# Side-chain substitutions in a minibinder against a polyketide cyclase

The starting design was a 67-residue minibinder with three helices, the first of which lay against its target, a polyketide cyclase from Pseudomonadota. All structures and binding outcomes described here were computed, not measured.

Target sequence: MTVRSVNHATIRVERTYDASPERVFAAWSSVEALLRWNAMGDDWHMAYDHFDFRVGGGEVFRFGKTGGETYISTGSYQDIVPNERIISAGTMRRETTPISSSIVTVDLAPAGKGCRLVLTEQAAFLDDEDKPEYRQAGWSAMLDNLGEALKNQGAPV

Starting design: SKSGPSGFAAYALLMQLMRLLEKADNPEEMEDALRAILAEAKRYGLSDEILQRLRDIYEEYIRKREQ

Here is the predicted structure of the unmutated complex.
Amino acid sequence: MTVRSVNHATIRVERTYDASPERVFAAWSSVEALLRWNAMGDDWHMAYDHFDFRVGGGEVFRFGKTGGETYISTGSYQDIVPNERIISAGTMRRETTPISSSIVTVDLAPAGKGCRLVLTEQAAFLDDEDKPEYRQAGWSAMLDNLGEALKNQGAPV
Amino acid sequence: SKSGPSGFAAYALLMQLMRLLEKADNPEEMEDALRAILAEAKRYGLSDEILQRLRDIYEEYIRKREQ
């Protein structure tokens, strides 16, 4: 018998960037931008099977270490306010096993000449297959990488 | 001069360590798993916070196995 459970948790990560809200928003709005600041080495794969950045549009992407397990994120955009807010909802699987379902909110606000970003994930972590603290660590590293990418380019990310 | 490490890699390495420890048959395999994952994390330039989280996972797992 499989013991089933749901662990609900909220993850919040905040960063302030020396880039305008428009530049920060652009980093989330195309596959080219997303892949640029999420670039991975030769030992990893990441690819979008689908990306439709509009309310009601969807995304499917996969990533993982070569020779290891593949993670698949499937989601849809629930709200997009240009330069201000992105809300998506979706499910993460490890191979064929669902491990979490969540709502992710990216809020952007001016901070002087820069931008304050707050990412909030409200998630149901399924059957102890995933942990909130691992997800938070991943988001923290991801948002640090965004900061580095924003420093290295004068044009949209 | 390279892009910074991917947040997806950080997440995947934390998950991978947990799963390797669950499959390990002896302390040597557990230590090898931690060493390999830490080396990978350092190579990708992951933060000290993530490196410490990896060690915390290992220590917690070892503590539970001693129960």

On helix 1, the binder's Phe8 sat in a largely hydrophobic pocket formed by target Asn38, Met46, Phe61, Phe63 and Met142. Binder Tyr11 lay among target Phe63, Tyr71 and Tyr134, while binder Ala9, Ala12 and Leu13 covered target Trp44. Helix 2 added salt bridges, and helix 3 rested against target Tyr134.

## Helix 1 and its surroundings

The first variant combined M18L and E40Y, and was predicted to bind more weakly than the starting design. Binder Met18 had rested on target Tyr134, and Glu40 had formed a salt bridge with target Lys65. Tyrosine cannot supply that charge, which may have contributed, but the variant had no reliable pose to confirm it. Both substitutions were dropped.

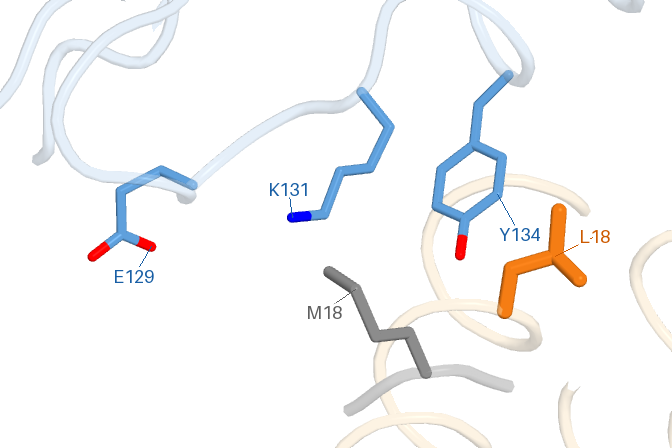
M18L, laid onto the earlier design's pose, is shown near target Glu129, Lys131 and Tyr134, with the old side chain gray, the new one orange and target residues blue. In every panel, a dashed line is a polar contact in that particular model; a bond that most other predictions lack is treated as absent in the text.

Carrying G7S and A9W, the binder was impaired in predicted binding and could not be placed with confidence. Its Gly7 had grazed the target helix bearing Gly138 and Met142, and Ala9 had touched target Trp44. Enlarging residues on so close a face may have held the proteins apart.

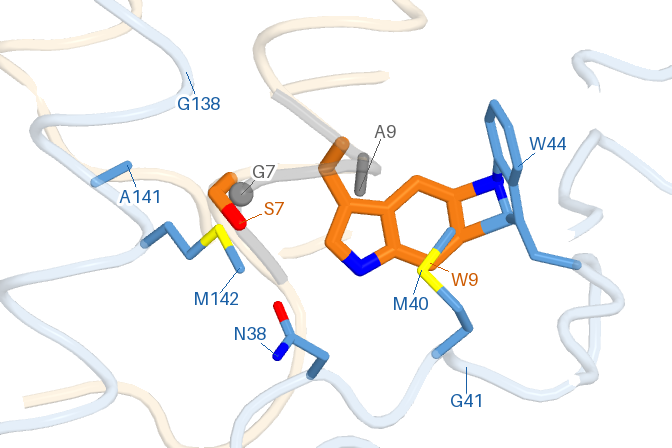
G7S and A9W are shown with target Asn38, Trp44, Gly138 and Met142.

Variant F8R gave about the same computed affinity and was not adopted. Arginine kept the phenylalanine's contacts with target Met46, Phe61, Phe63 and Met142, reached Met40 and hydrogen-bonded to Asn38. Its long aliphatic stem and the new bond plausibly offset the cost of placing a charge in the pocket.

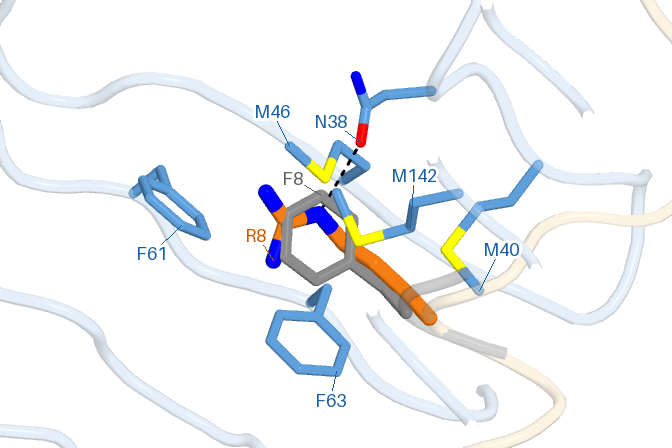
F8R is shown among target Asn38, Met46, Phe61, Phe63 and Met142.

The predicted effect of Y11F, A12V, M18N and R19Y together was weaker binding. The binder gave up the Tyr11 hydroxyl, a partner for target Asp130 and Arg135, and the Arg19 charge that had paired with target Glu69. It also altered side chains that had touched target Trp44 and Tyr134. Without a dependable pose, no single cause could be identified.

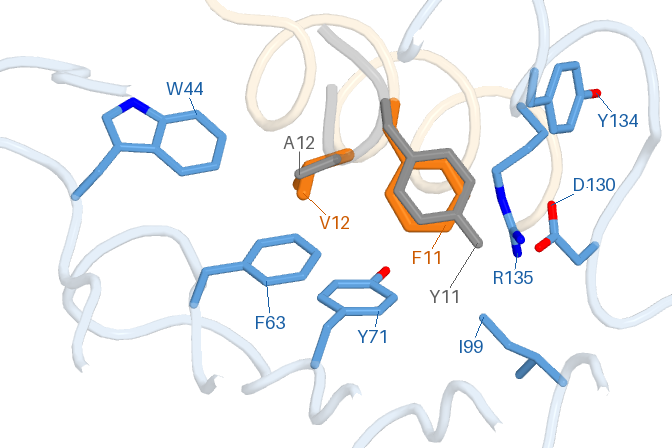
Y11F and A12V are shown with target Trp44, Tyr71, Asp130 and Arg135.

With R19F and I50V installed, the design was expected to be an inferior binder, and its placement was uncertain. Binder Ile50 had only brushed target Ala137, so removing the salt bridge from Arg19 to target Glu69 seemed the likelier cause, although it was not tested alone.

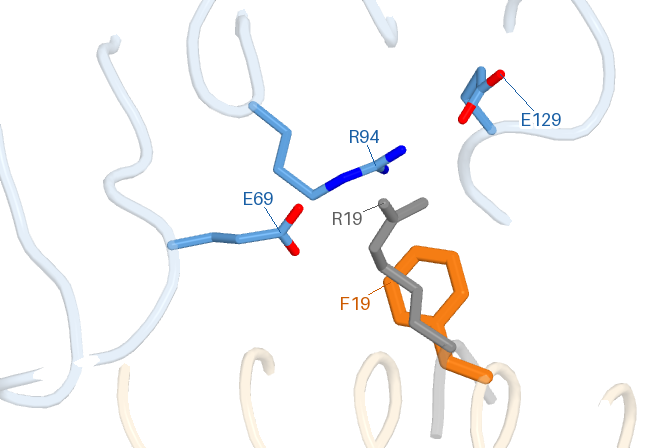
R19F is shown beside target Glu69, Arg94 and Glu129.

G7S with F8Y appeared to impair modelled binding. Ser7 hydrogen-bonded to target Asn38 and pressed on Ala141 and Met142, which glycine had scarcely reached, while Tyr8 kept the pocket contacts and added target Met40. These contacts did not explain the loss.

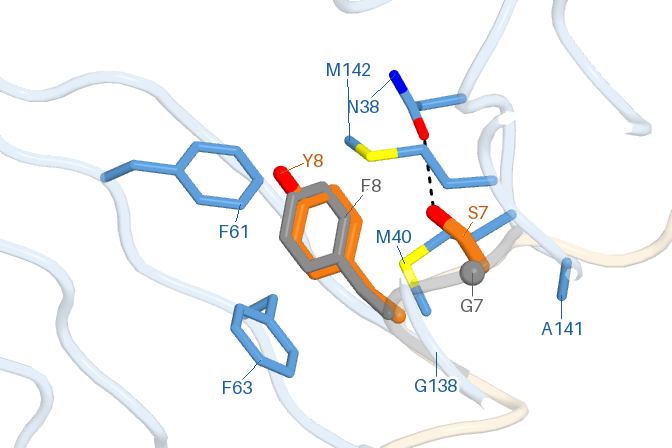
G7S and F8Y are shown with target Asn38, Phe61, Phe63, Ala141 and Met142.

The N26S variant was predicted to bind about as strongly as the best design so far, still the starting sequence. Neither side chain at this binder loop position made lasting contact with the target, and the substitution was not kept.

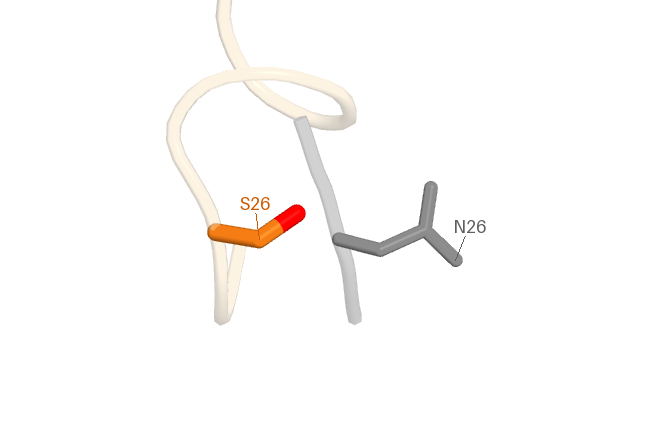
N26S is shown with no target residue near enough to draw.

Carrying G4S, S6A, Y11L and I50L, the binder had poorer predicted binding and no trustworthy pose. Its Ser6 had lain against target Met40, whereas Gly4 and Ile50 had made only glancing contact. Leucine offers neither the ring nor the hydroxyl of Tyr11, one possible reason for the decline.

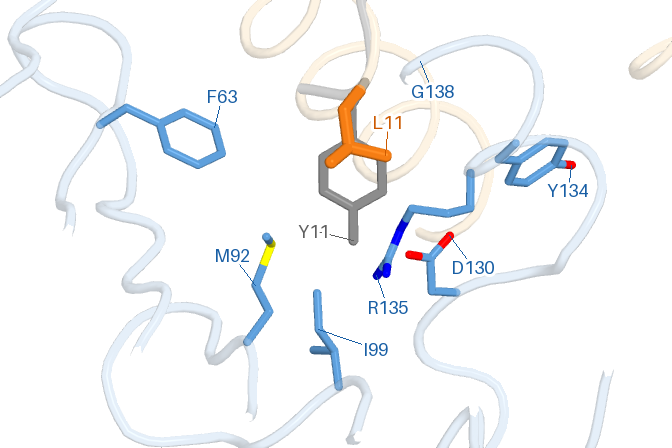
Y11L is shown among target Phe63, Met92, Ile99, Asp130 and Tyr134.

The variant with Y11S and L14Y showed a large loss in computed affinity. Both original binder residues had leaned on target Tyr134. Serine probably left much of the aromatic site empty, and the larger Tyr14 may have fitted poorly, but the modelled placement was too uncertain to tell.

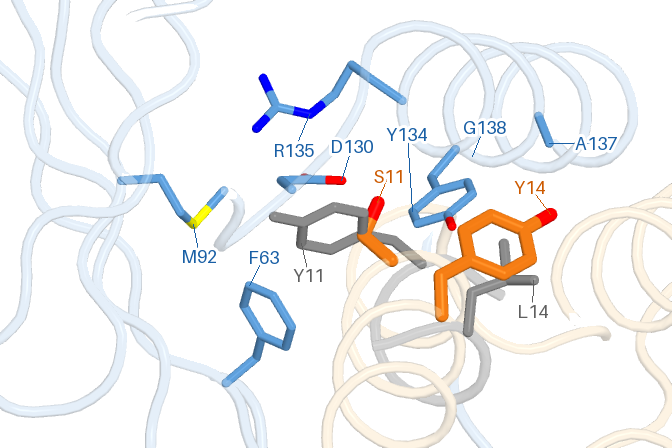
Y11S and L14Y are shown with target Phe63, Asp130, Tyr134 and Arg135.

The expected effect of G4S with G7N was that binding weakened. Binder position 4 stayed at the margin, while Asn7 hydrogen-bonded to target Asn38 and met Met142. As with serine, added contacts at position 7 came with a poorer prediction, suggesting that glycine let the helices approach more comfortably. The starting design remained the best so far.

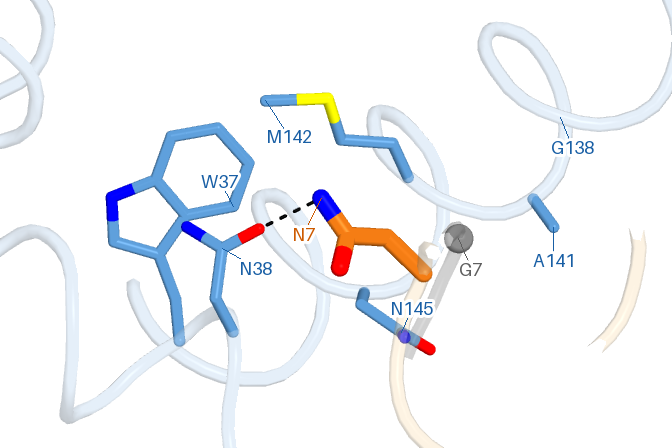
G7N is shown with target Asn38, Gly138, Met142 and Asn145.

## The surface around target Asp130 and Tyr134

With M18R installed, the design was predicted to be a superior binder. Like methionine, Arg18 lay against target Tyr134, but it also reached target Asp128, forming a salt bridge to the side chain and a hydrogen bond to the backbone. These additions apparently outweighed the nearby positive charge of target Lys131 and the loss of the bond between binder Tyr11 and target Arg135. Because M18R was made alone, the gain could be assigned to it, and it was carried forward.

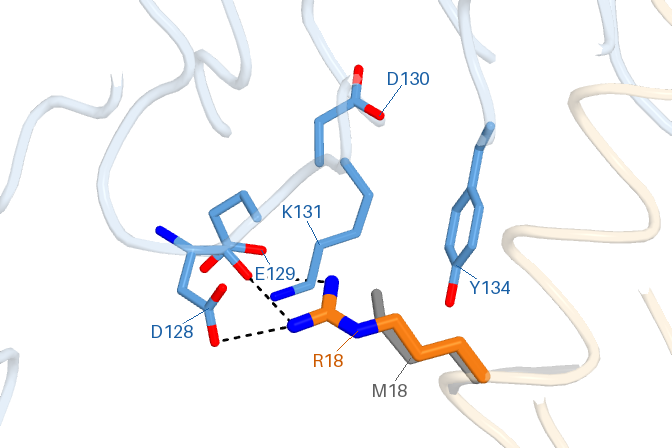
M18R is shown with target Asp128, Lys131 and Tyr134.

Y11W with R53L appeared to improve modelled binding further, and both were retained. Trp11 kept the hydrogen bond to target Asp130 and the packing against Phe63, Tyr71 and Tyr134, while exchanging contact with Arg135 for Ile99. An indole offers a broader ring together with an NH donor, which may suit this mixed site. On binder helix 3, Leu53 touched target Ala137 more lightly than arginine had, and its share of the gain was unresolved.

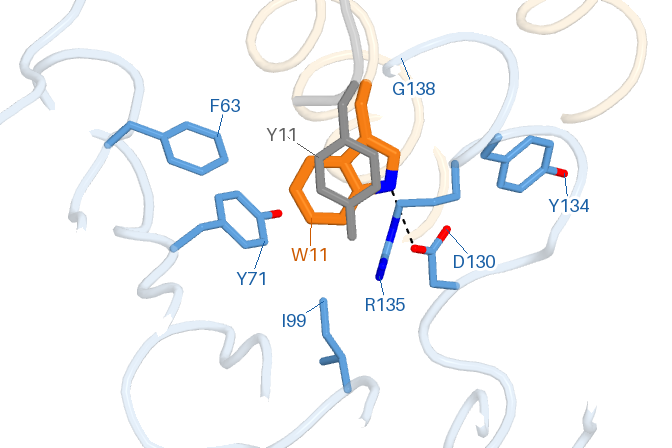
Y11W is shown among target Phe63, Tyr71, Ile99, Asp130 and Tyr134.

## The face spanning target Met40, Trp44 and Tyr71

A variant with S6T, G7M, A9I and L14V was predicted to bind more weakly than the best design so far. Thr6 shifted from target Met40 to Asn38 and Ala39, Ile9 reached target Met40, and Val14 stayed on target Tyr134. Met7 pressed against target Gly138, Trp139 and Met142, while binder Phe8 lost its contact with Met142. The bulk at position 7 may therefore have disturbed its neighbour's seating.

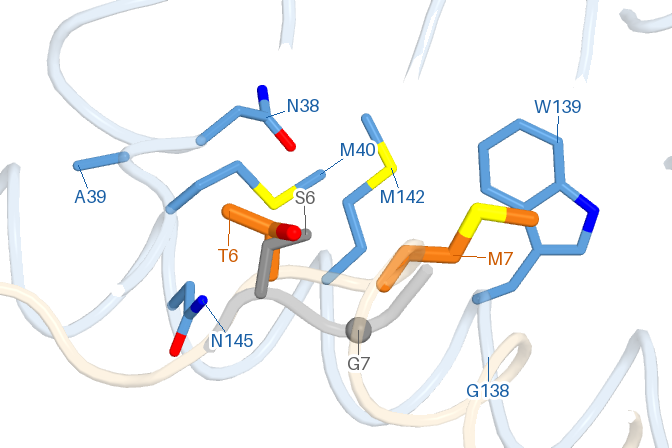
S6T and G7M are shown with target Asn38, Ala39, Trp139 and Met142.

Carrying A9L, A12T, M15D and E40I, the binder was greatly impaired in predicted binding. Leu9 and Thr12 still touched target Trp44. Asp15, replacing a methionine that had rested on target Asp130, bonded to target Tyr71 and Arg94 but lay near the negative Glu69. The salt bridges from binder positions 40 and 18 to target Lys65 and Asp128 also vanished, so disrupted charge pairing was a plausible cause. None of these substitutions was kept.

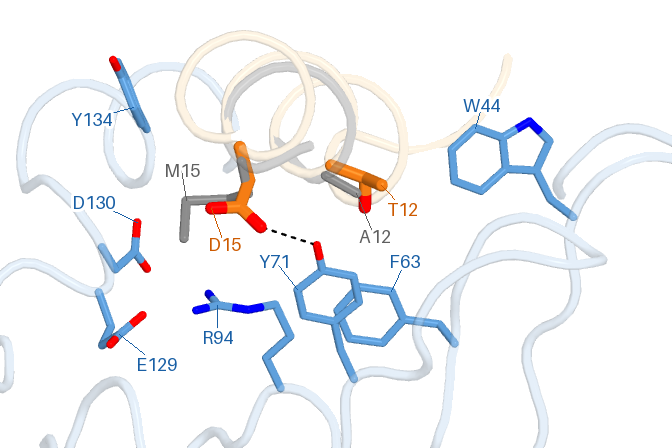
M15D and A12T are shown with target Trp44, Tyr71, Arg94 and Asp130.

The variant with A9M, M15V, E22K and E40D gave a gain in computed affinity. Met9 extended the alanine's contact with target Trp44 to Met40, while Val15 sat only lightly against the target. Glu22 had lacked a steady partner, but Lys22 joined Arg18 in binding both the side chain and backbone of target Asp128. Asp40 preserved the salt bridge to target Lys65, despite lying near target Asp43. Added packing and better charge matching probably helped, though no substitution was isolated. All four were carried forward.

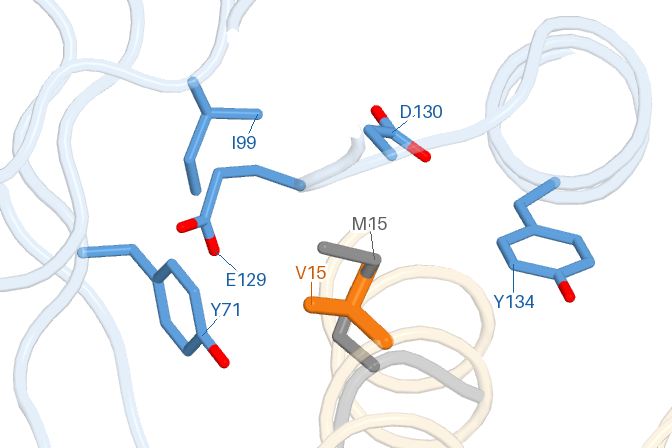
M15V is shown with target Tyr71, Glu129, Asp130 and Tyr134.

## The aromatic pockets and the binder's periphery

The predicted effect of F8K with W11Y was weaker binding than in the best design so far. Lys8 lost the contacts with target Asn38 and Met46, gained Met40, and brought a charge into the pocket without the hydrogen bond arginine had made. Tyr11 bonded to target Asp130 and Arg135 but no longer reached Phe63, Tyr71, Met92 or Ile99. Either change could have been responsible.

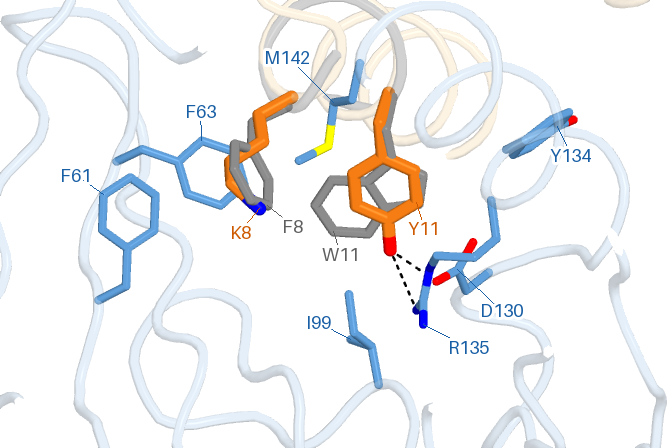
F8K and W11Y are shown with target Phe61, Phe63, Ile99, Asp130 and Met142.

With L20E and R55E installed, the design was expected to be a roughly equivalent binder. Neither position engaged the target steadily before or after, and a new hydrogen bond from binder Gln16 to target Tyr71 brought no evident benefit. The pair was not retained.

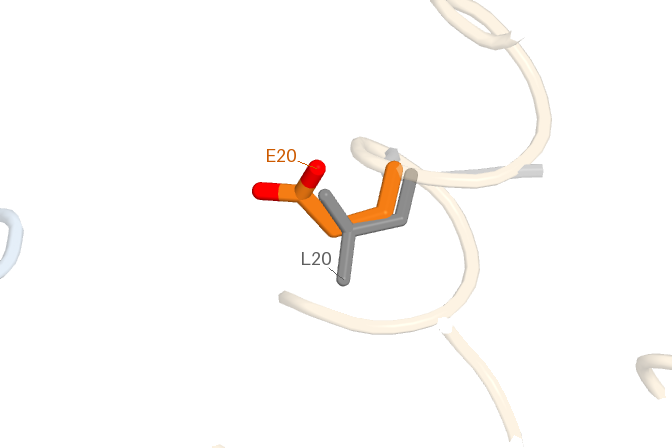
L20E is shown with no target residue within drawing distance.

F8Y alone appeared to have essentially no effect on modelled binding, so Phe8 stayed. Tyrosine touched the same target residues as phenylalanine, suggesting that the pocket tolerated the hydroxyl without using it. This pointed to G7S as the liability in the earlier pairing with F8Y, although the surrounding design had since changed.

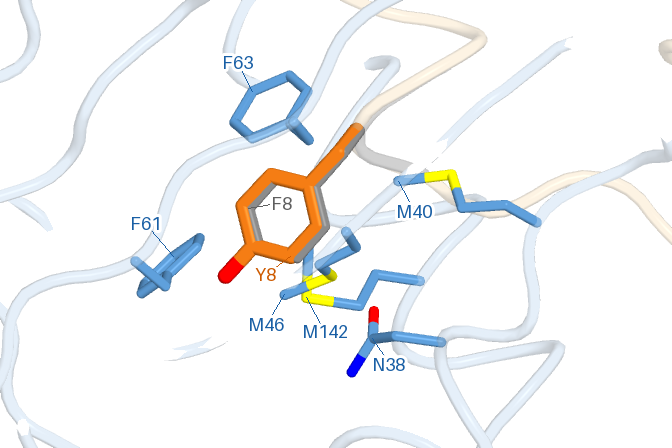
F8Y is shown among target Asn38, Met46, Phe61, Phe63 and Met142.

## The whole interface

The best design overall carried A9M, Y11W, M15V, M18R, E22K, E40D and R53L. It was predicted to bind far better than the start, with a confidently modelled interface.

Final design: SKSGPSGFMAWALLVQLRRLLKKADNPEEMEDALRAILADAKRYGLSDEILQLLRDIYEEYIRKREQ

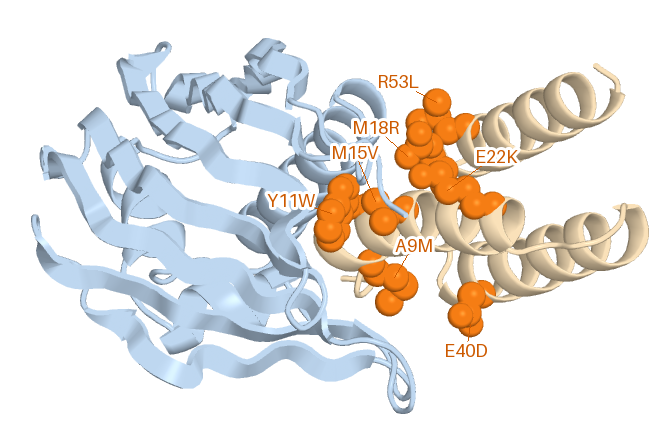
The final complex is shown with the target pale blue, the binder pale orange and the side chains that differ from the start as orange spheres.

Against this target, the predictions favored a helix anchored by large side chains at binder positions 8 and 11. Position 8 accepted phenylalanine, tyrosine or, in the starting design, arginine. Position 11 did best with tryptophan, which combined broad packing with a hydrogen bond to target Asp130. Nonpolar binder residues at 9, 12 and 13 covered target Trp44, and Leu14 covered target Tyr134.

Around this core, the predictions favored complementary charges. Binder Arg18 facing target Asp128 had the clearest support, and Lys22 later joined it. The best design also paired binder Arg19 with target Glu69, binder Arg43 with target Asp43, and an acidic residue at binder position 40 with target Lys65.

The changes to avoid were inferred from variants with several substitutions, and so were less certain. Predicted binding fell whenever binder Gly7 was enlarged, position 11 lost its ring or its hydrogen-bonding group, or position 19 or 40 lost its charge. It also fell in the variants carrying Lys8 or Asp15, whereas substitutions confined to positions away from the target made little difference.